The target is bacterial translation initiation factor IF-1: MSKEELIEMRGKVDEVLPDSRYRVTLENGHQLVAYTGGKMRRHNIRVIAGDAVSLELSPYDLTKGRITFRHIAGRPPISPRR

The starting design is an 87-residue helical minibinder: DRRERLIRIFERFLEAIEKTDDPEKIIDRANIGEMVLEQYGPKKALEKFKRAKRAIEESPKSPEERPEKIRELFREILRVLEEEAAQ

The two are predicted to dock like this:
């Protein structure tokens, strides 16, 4: 409903499921079923097992999430390590 | 305000765990609450939450006590967050 109560998290895709759903494990080990948002579907953003993703969760149902961003392998690092 | 958002998230979590004794629903909210405090919360609240949560989880006591102890933990964290917001 209101956008202010959504919880932004990061996780890793464990498994691609039917119907554009994905099993995702958060950094603390919490597992949920996620789905892609309309923007990602409209832009044909493909998500595969092993991808790092950003999600939005509702406090009302922590078993489901909406993938809002896929982190792309090979993306330039924010800050190089020496 | 970030503090207000934390208060609202924790209020919603407490509301949910006051309505159920389902251990999975309670522990899910405790684990996610810890992550929320790691990302957005004051360090003092995070450390208090982590220590109390660990003590509850490591207790050999009856599982029946854990739901109420976790509810009390959420109430305490809300008190801390609200106190700092009132300054």
């Amino acid at each position: 409903m209101s956008k202010e109560e959504l919880i932004e998290m990061r996780g890793k895709v464990d498994e691609v499921l039917p119907d554009s759903r994905y099993r995702v494990t958060l950094e603390n080990g919490h597992q949920l079923v996620a789905y892609t948002g309309g923007k990602m579907r409209r832009h044909n953003i493909r998500v595969i097992a092993g991808d790092a993703v950003s999600l939005e969760l509702s406090p009302y149902d922590l078993t489901k999430g909406r993938i809002t961003f896929r982190h792309i392998a090979g993306r330039p690092p924010i800050s190089p390590r020496r | 305000d970030r503090r207000e958002r934390l208060i609202r998230i924790f209020e919603r979590f407490l509301e949910a765990i006051e309505k159920t004794d389902d251990p999975e629903k309670i522990i899910d909210r405790a684990n996610i609450g810890e992550m929320v405090l790691e990302q957005y919360g004051p360090k003092k609240a995070l450390e208090k939450f982590k220590r109390a949560k660990r003590a509850i989880e490591e207790s050999p006591k009856s599982p029946e006590e854990r739901p109420e102890k976790i509810r009390e933990l959420f109430r305490e964290i809300l008190r801390v967050l609200e106190e700092e917001a009132a300054q």

The site on IF-1 combines hydrophobic side chains (I7, M9, L26 and L62) with an acidic stretch (E4, E5 and E8), a polar edge (E27, N28 and H30) and a loop carrying P59 and Y60. The binder meets it with R8, I9, R12 and F13 from helix 1, and D28, R29, N31, I32 and M35 from helix 2.

All the structures and binding outcomes here are computed predictions, with nothing measured at the bench. Mutations are always in the binder, and each mutant is made from and compared with the parent, meaning the best design so far.

The first mutant has F to E at position 13 and Q to Y at position 39, and it is predicted to bind far worse. In the parent, F13 lies against target I7, P59 and L62, while Q39 only grazes target E8 and M9. The mutant has no reliable placement on the target. Putting a carboxylate into a greasy patch is the likely problem, although the tyrosine could contribute.

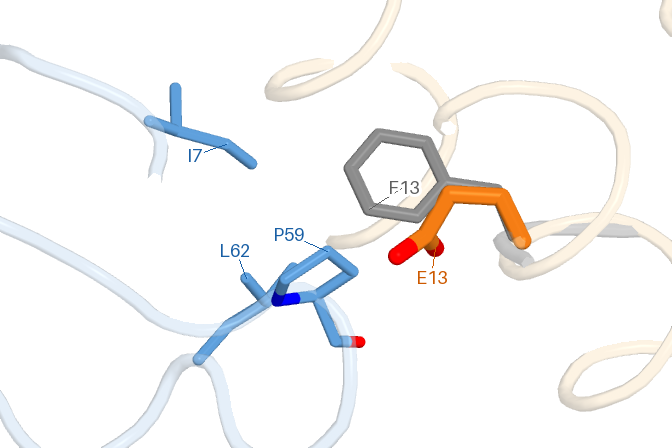
F to E at position 13, overlaid on the parent's pose, with the old side chain in gray, the new one in orange and target I7, P59 and L62 in blue. Here and below, any dashes link polar atoms that lie close in one sampled model; a bond that most other predictions lack is treated as absent in the text.

A to V at position 16 is predicted to improve binding. The alanine, on helix 1, makes no lasting contact, whereas valine reaches target Y60. Its extra methyl groups presumably give the aromatic ring a nonpolar surface to rest on. This mutant becomes the parent.

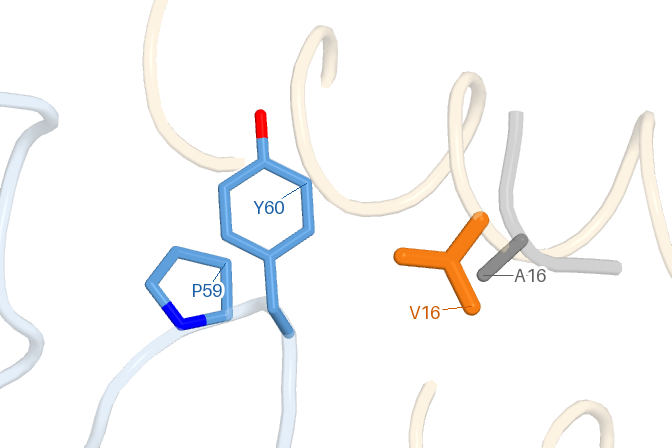
A to V at position 16, beside target P59 and Y60.

R to D at position 29 with Q to M at position 39 comes out far behind in the prediction. In this parent, R29 hydrogen bonds to the backbone of target P59 and Y60 and leans on target L62, while Q39 remains marginal. No dependable complex emerges for the mutant. Aspartate is short and cannot donate hydrogen bonds to backbone carbonyls as arginine does, which makes it the stronger suspect.

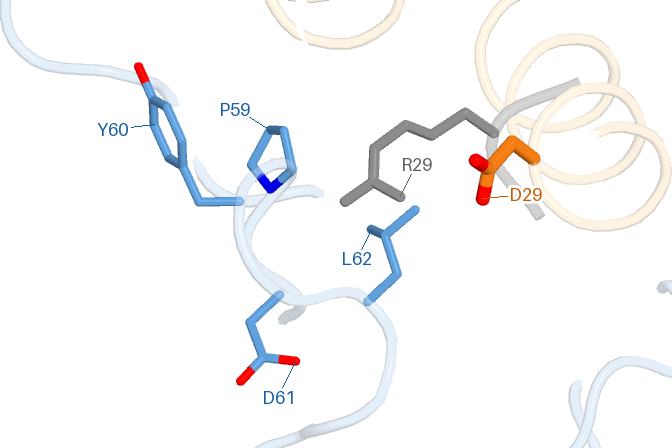
R to D at position 29, with target P59, Y60, D61 and L62.

Combining R to Y at position 5, R to M at position 29 and I to Y at position 32 is predicted to diminish binding sharply. The parent's R5 forms salt bridges with target E5 and E8 and a hydrogen bond to the backbone of target L6, and its I32 sits against target H30 and L62. The mutant's position is too uncertain to read contacts from. It gives up the charge and hydrogen bonding of both arginines and adds a bulky ring at position 32, any of which could hurt.

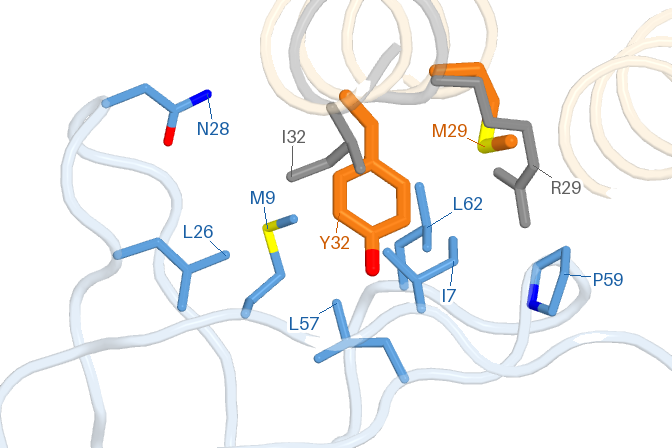
I to Y at position 32 and R to M at position 29, overlaid on the parent's pose, among target residues including I7, L26, P59 and L62.

The next mutant carries V to Y at position 16, R to Y at position 29 and M to H at position 35, and is predicted to bind much more weakly. Along with the valine and arginine that hold the target's Y60 loop, it replaces a methionine that stretches across target M9, L26, E27 and N28. Rigid rings may fit these places poorly, but there is no trustworthy bound structure to check that against.

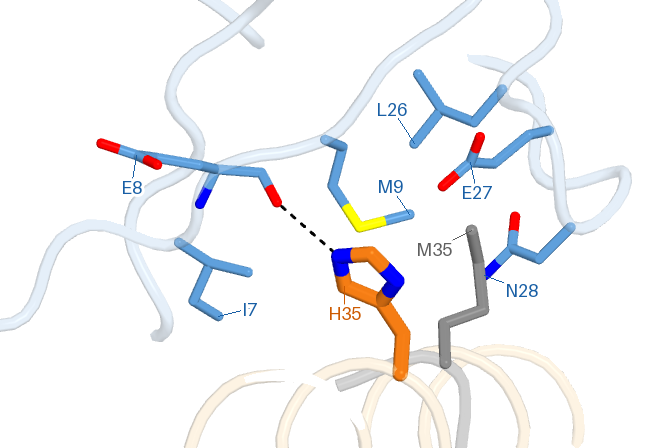
M to H at position 35, facing target M9, L26, E27 and N28.

R to Y at position 8 plus F to I at position 13 is predicted to impair binding severely. The parent's R8 touches target E5, and the mutant again cannot be placed with confidence. Isoleucine keeps position 13 hydrophobic, so the reach and flat face of phenylalanine may be needed to span target I7, P59 and L62. Losing a positive charge beside the acidic stretch is another possible cause.

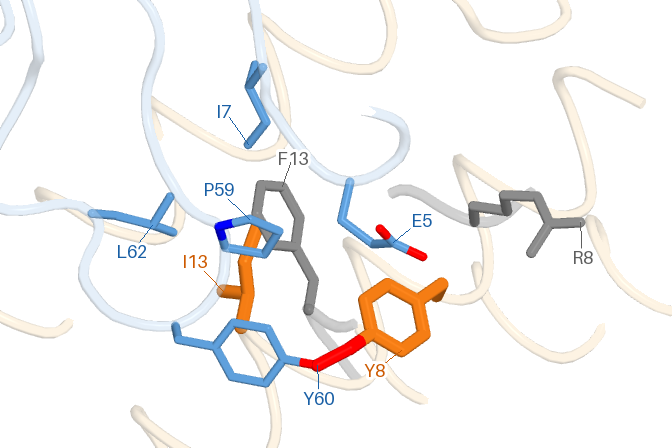
R to Y at position 8 and F to I at position 13, with target E5, I7, P59, Y60 and L62.

With D to S at position 22, Y to M at position 40 and A to E at position 55, the mutant comes out ahead in the prediction. Positions 22 and 55, in a loop and helix 3, have no steady contact before or after. Y40 on helix 2 brushes target E8, and the methionine lets that go, while neighbouring binder Q39 gains a hydrogen bond to the backbone of target E8. Removing the ring may let Q39 settle there, though no single mutation can take the credit. All three carry forward.

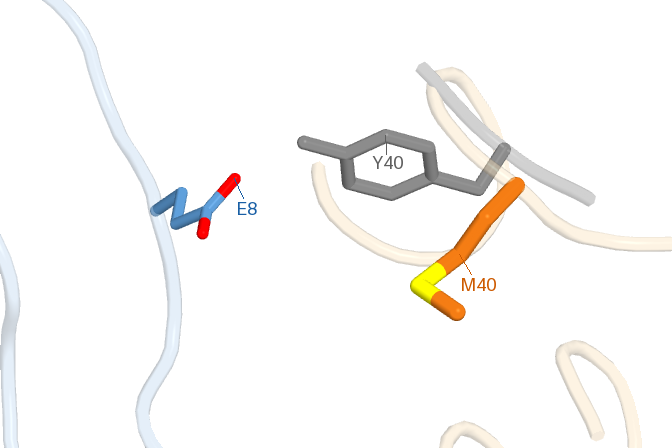
Y to M at position 40, near target E8.

I to M at position 9 together with N to Q at position 31 is predicted to bind far worse. The parent's I9 contacts target E5 and I7, and methionine keeps only the latter. Position 31 just skims target N28 with either amide. A branched, compact isoleucine may seat helix 1 better than a flexible methionine, but the visible change is small for so large a drop.

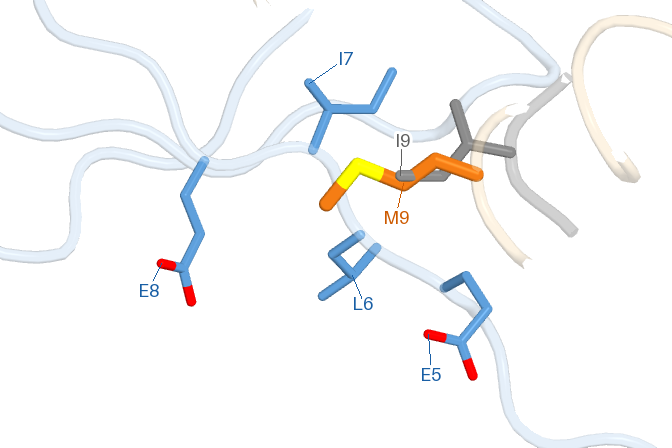
I to M at position 9, alongside target E5, L6, I7 and E8.

R to F at position 12 is predicted to diminish binding. Arginine lies against target P59 and Y60 and hydrogen bonds to that tyrosine. Phenylalanine keeps the packing and extends it to target E4 and E5, but cannot make the hydrogen bond. Elsewhere, binder Q39 loses its bond to target E8, while binder N31 gains a backbone hydrogen bond to target N28 and binder M35 reaches target E27. Touching more residues is evidently not enough, perhaps because a nonpolar ring is a poor neighbour for glutamates.

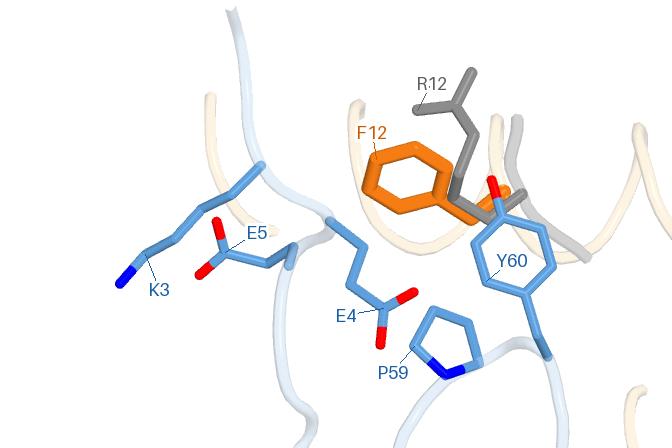
R to F at position 12, with target K3, E4, E5, P59 and Y60.

E to R at position 4 with E to L at position 57 is predicted to boost binding. Neither position, on helix 1 and helix 3 respectively, steadily touches the target in either design. The differences appear elsewhere, as binder R5 packs against target E8 and binder M35 against target E27. A less negative binder plausibly suits this acidic site, although the contacts don't establish that. The pair is kept in the new parent.

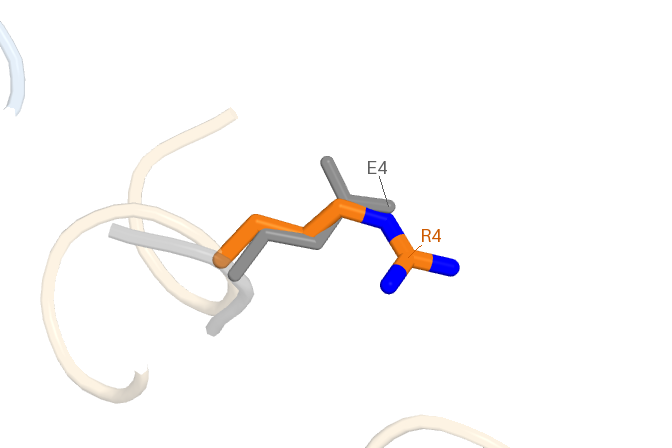
E to R at position 4, with no target residue near enough to draw.

D to P at position 28 and R to M at position 29 put the next mutant far behind in the prediction. The aspartate rests on target H30, whereas proline only grazes target H30 and L62. Methionine preserves the contact with target L62 but loses the hydrogen bonds to the loop backbone, and binder R5 stops packing against target E8. Those missing bonds are a likely cost, and proline, which lacks a backbone NH, may also disturb helix 2.

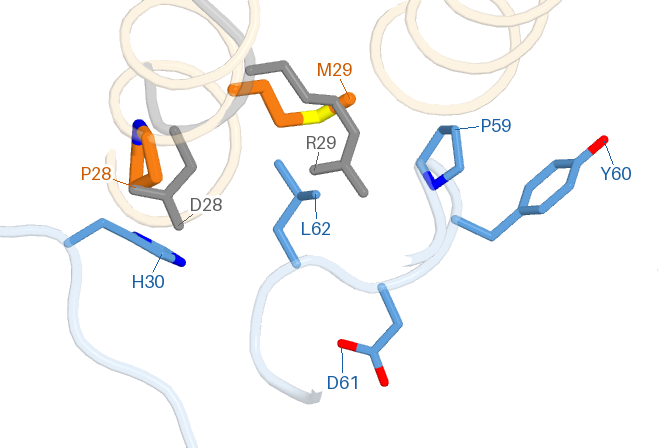
D to P at position 28 and R to M at position 29, with target H30, P59, Y60 and L62.

The mutant with V to L at position 16 is predicted to bind more weakly. Leucine still touches target Y60, but binder E15 loses its hydrogen bond to that residue and binder R29 loses its bond to the same residue's backbone. Taken with the alanine result, this suggests a size window: valine is big enough to reach the ring, while leucine may crowd it away from its polar partners.

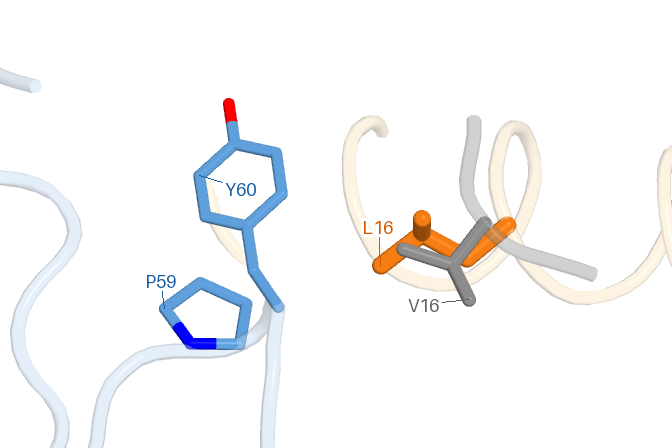
V to L at position 16, beside target P59 and Y60.

I to V at position 17, E to A at position 64 and V to I at position 80 leave predicted binding about the same. Position 17 is on helix 1 and the others are on helix 4, and none has a persistent target contact before or after. The changes seem to be tolerated, and the parent stays as it is.

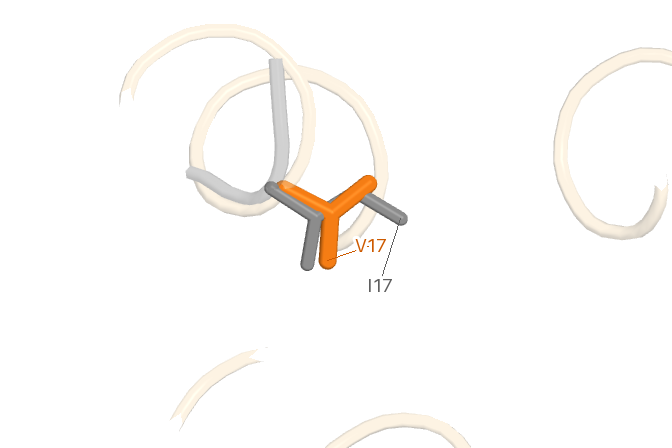
I to V at position 17, with no target residue within drawing range.

Pairing R to Q at position 29 with I to F at position 32 is predicted to impair binding greatly. Glutamine keeps the hydrogen bond to the backbone of target P59 but loses target Y60 and L62. Isoleucine contacts target I7, H30 and L62 in this parent, and phenylalanine trades the first of these for target L26 and L57. Binder R5 and M35 also lose their packing against target E8 and E27, respectively. The ring may be too large to let helix 2 sit as before, and glutamine does only part of arginine's job.

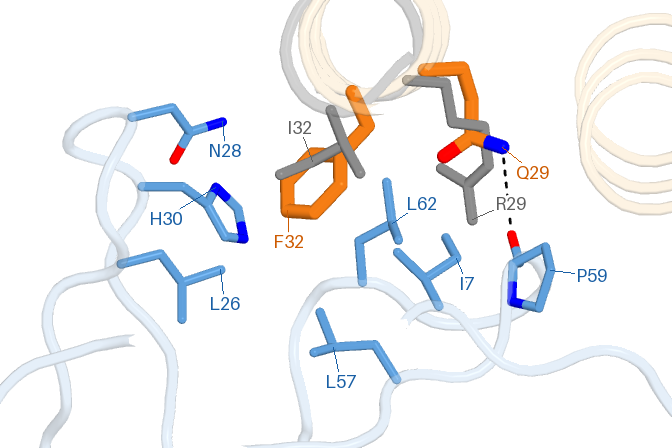
R to Q at position 29 and I to F at position 32, among target I7, L26, H30, L57, P59 and L62.

A mutant with R to H at position 29, A to L at position 30 and P to G at position 60 is predicted to bind worse. Histidine retains the bond to the backbone of target P59 and the contact with target L62, but misses the backbone of target Y60. Binder positions 30 and 60 stay off the interface. Binder V36 picks up target I7, while binder R5 loses its salt bridge and packing with target E8, and binder M35 leaves target E27. Preserving more of arginine's contacts may be why this drop is milder than in the earlier position 29 mutants, though the accompanying mutations differ.

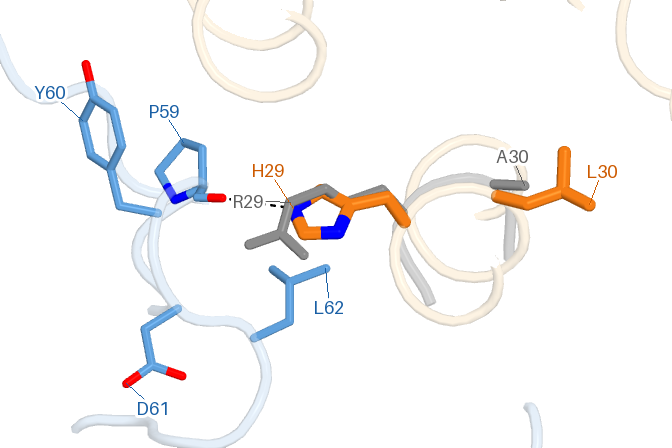
R to H at position 29 and A to L at position 30, with target P59, Y60, D61 and L62.

D to E at position 1, F to M at position 13 and I to L at position 32 are together predicted to diminish binding steeply. Position 1 has no steady contact either way. Methionine at 13 holds only target P59, giving up target I7 and L62, and leucine at 32 keeps target I7 and L62 but swaps target H30 for M9. Binder I9 also slips off target E5. Both interface replacements are hydrophobic, so shape appears to matter here as well as greasiness.

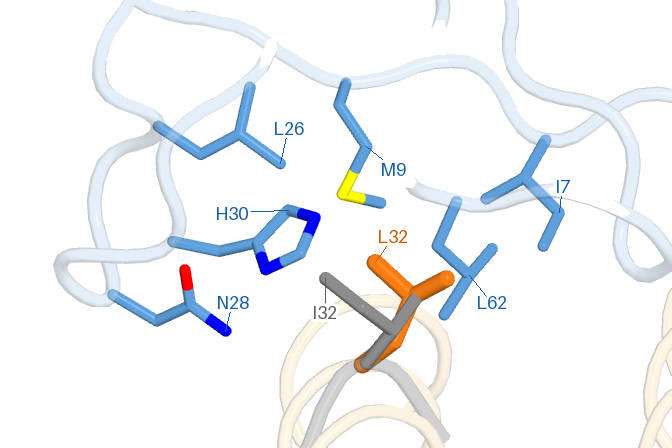
I to L at position 32, with target residues including I7, M9, H30 and L62.

I to V at position 26 comes out about level in the prediction. Neither side chain at this helix 2 position engages the target. Binder R5 loses its packing against target E8, which suggests that this contact alone counts for little. The parent is retained.

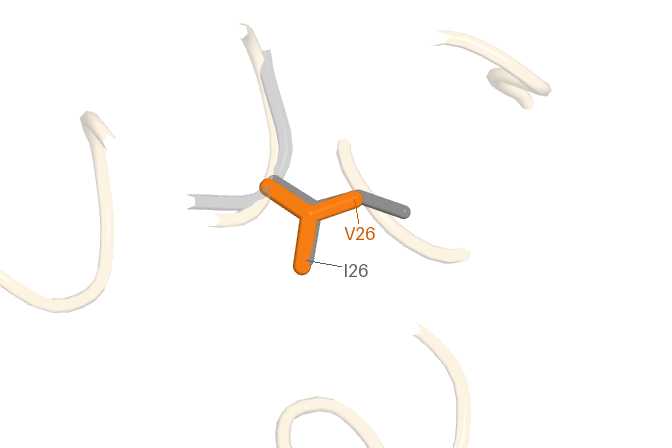
I to V at position 26, with no target residue close enough to show.

With I to R at position 9 and R to K at position 29, the mutant is predicted to bind much more weakly. It has no convincing bound arrangement, so the explanation rests on the parent. Arginine at 9 would bring a long, charged side chain to where isoleucine fits against target E5 and I7. Lysine at 29 keeps the charge but lacks the broad guanidinium group suited to bridging the backbone of target P59 and Y60. Either could be responsible.

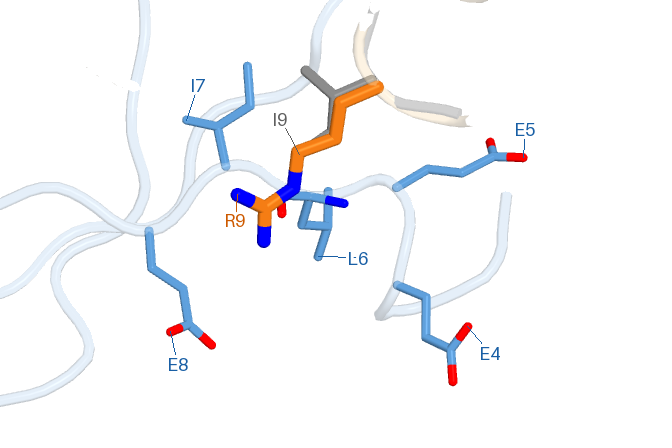
I to R at position 9, overlaid on the parent's pose, with target E4, E5, L6, I7 and E8.

The best design overall is the parent that emerges from the mutations at positions 4 and 57: DRRRRLIRIFERFLEVIEKTDSPEKIIDRANIGEMVLEQMGPKKALEKFKRAKREILESPKSPEERPEKIRELFREILRVLEEEAAQ

It is predicted to bind far more tightly than the starting design. It carries E to R at position 4, A to V at position 16, D to S at position 22, Y to M at position 40, A to E at position 55 and E to L at position 57. Only the valine steadily touches the target in its confidently modelled interface.

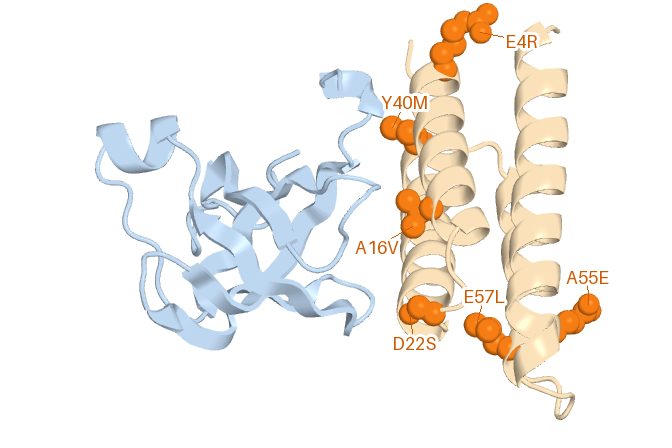
The whole final complex, with the target in pale blue, the binder in pale orange and the side chains that differ from the start as orange spheres.

For this face of IF-1, the predictions favor a closely fitted hydrophobic centre: isoleucine at binder position 9, phenylalanine at 13 and isoleucine at 32, together covering target I7, P59 and L62, with methionine at 35 lying over target M9 and L26. At the target's P59 and Y60 loop, they favor a small branched valine at 16 and hydrogen bonding from binder R12, E15 and R29. Every mutant that replaces binder I9, F13, R29 or I32 falls behind, although always with other mutations present, so the cleanest evidence is for arginine at 12 and valine at 16.

Around that centre, the favored design meets target E8, E4 and E5 with arginines at 5, 8 and 12, and the backbone of target E8 with glutamine at 39. The predictions argue against putting charge into the hydrophobic centre, reshaping its side chains even conservatively, going larger than valine at 16, or trading a hydrogen-bonding arginine for extra nonpolar contact.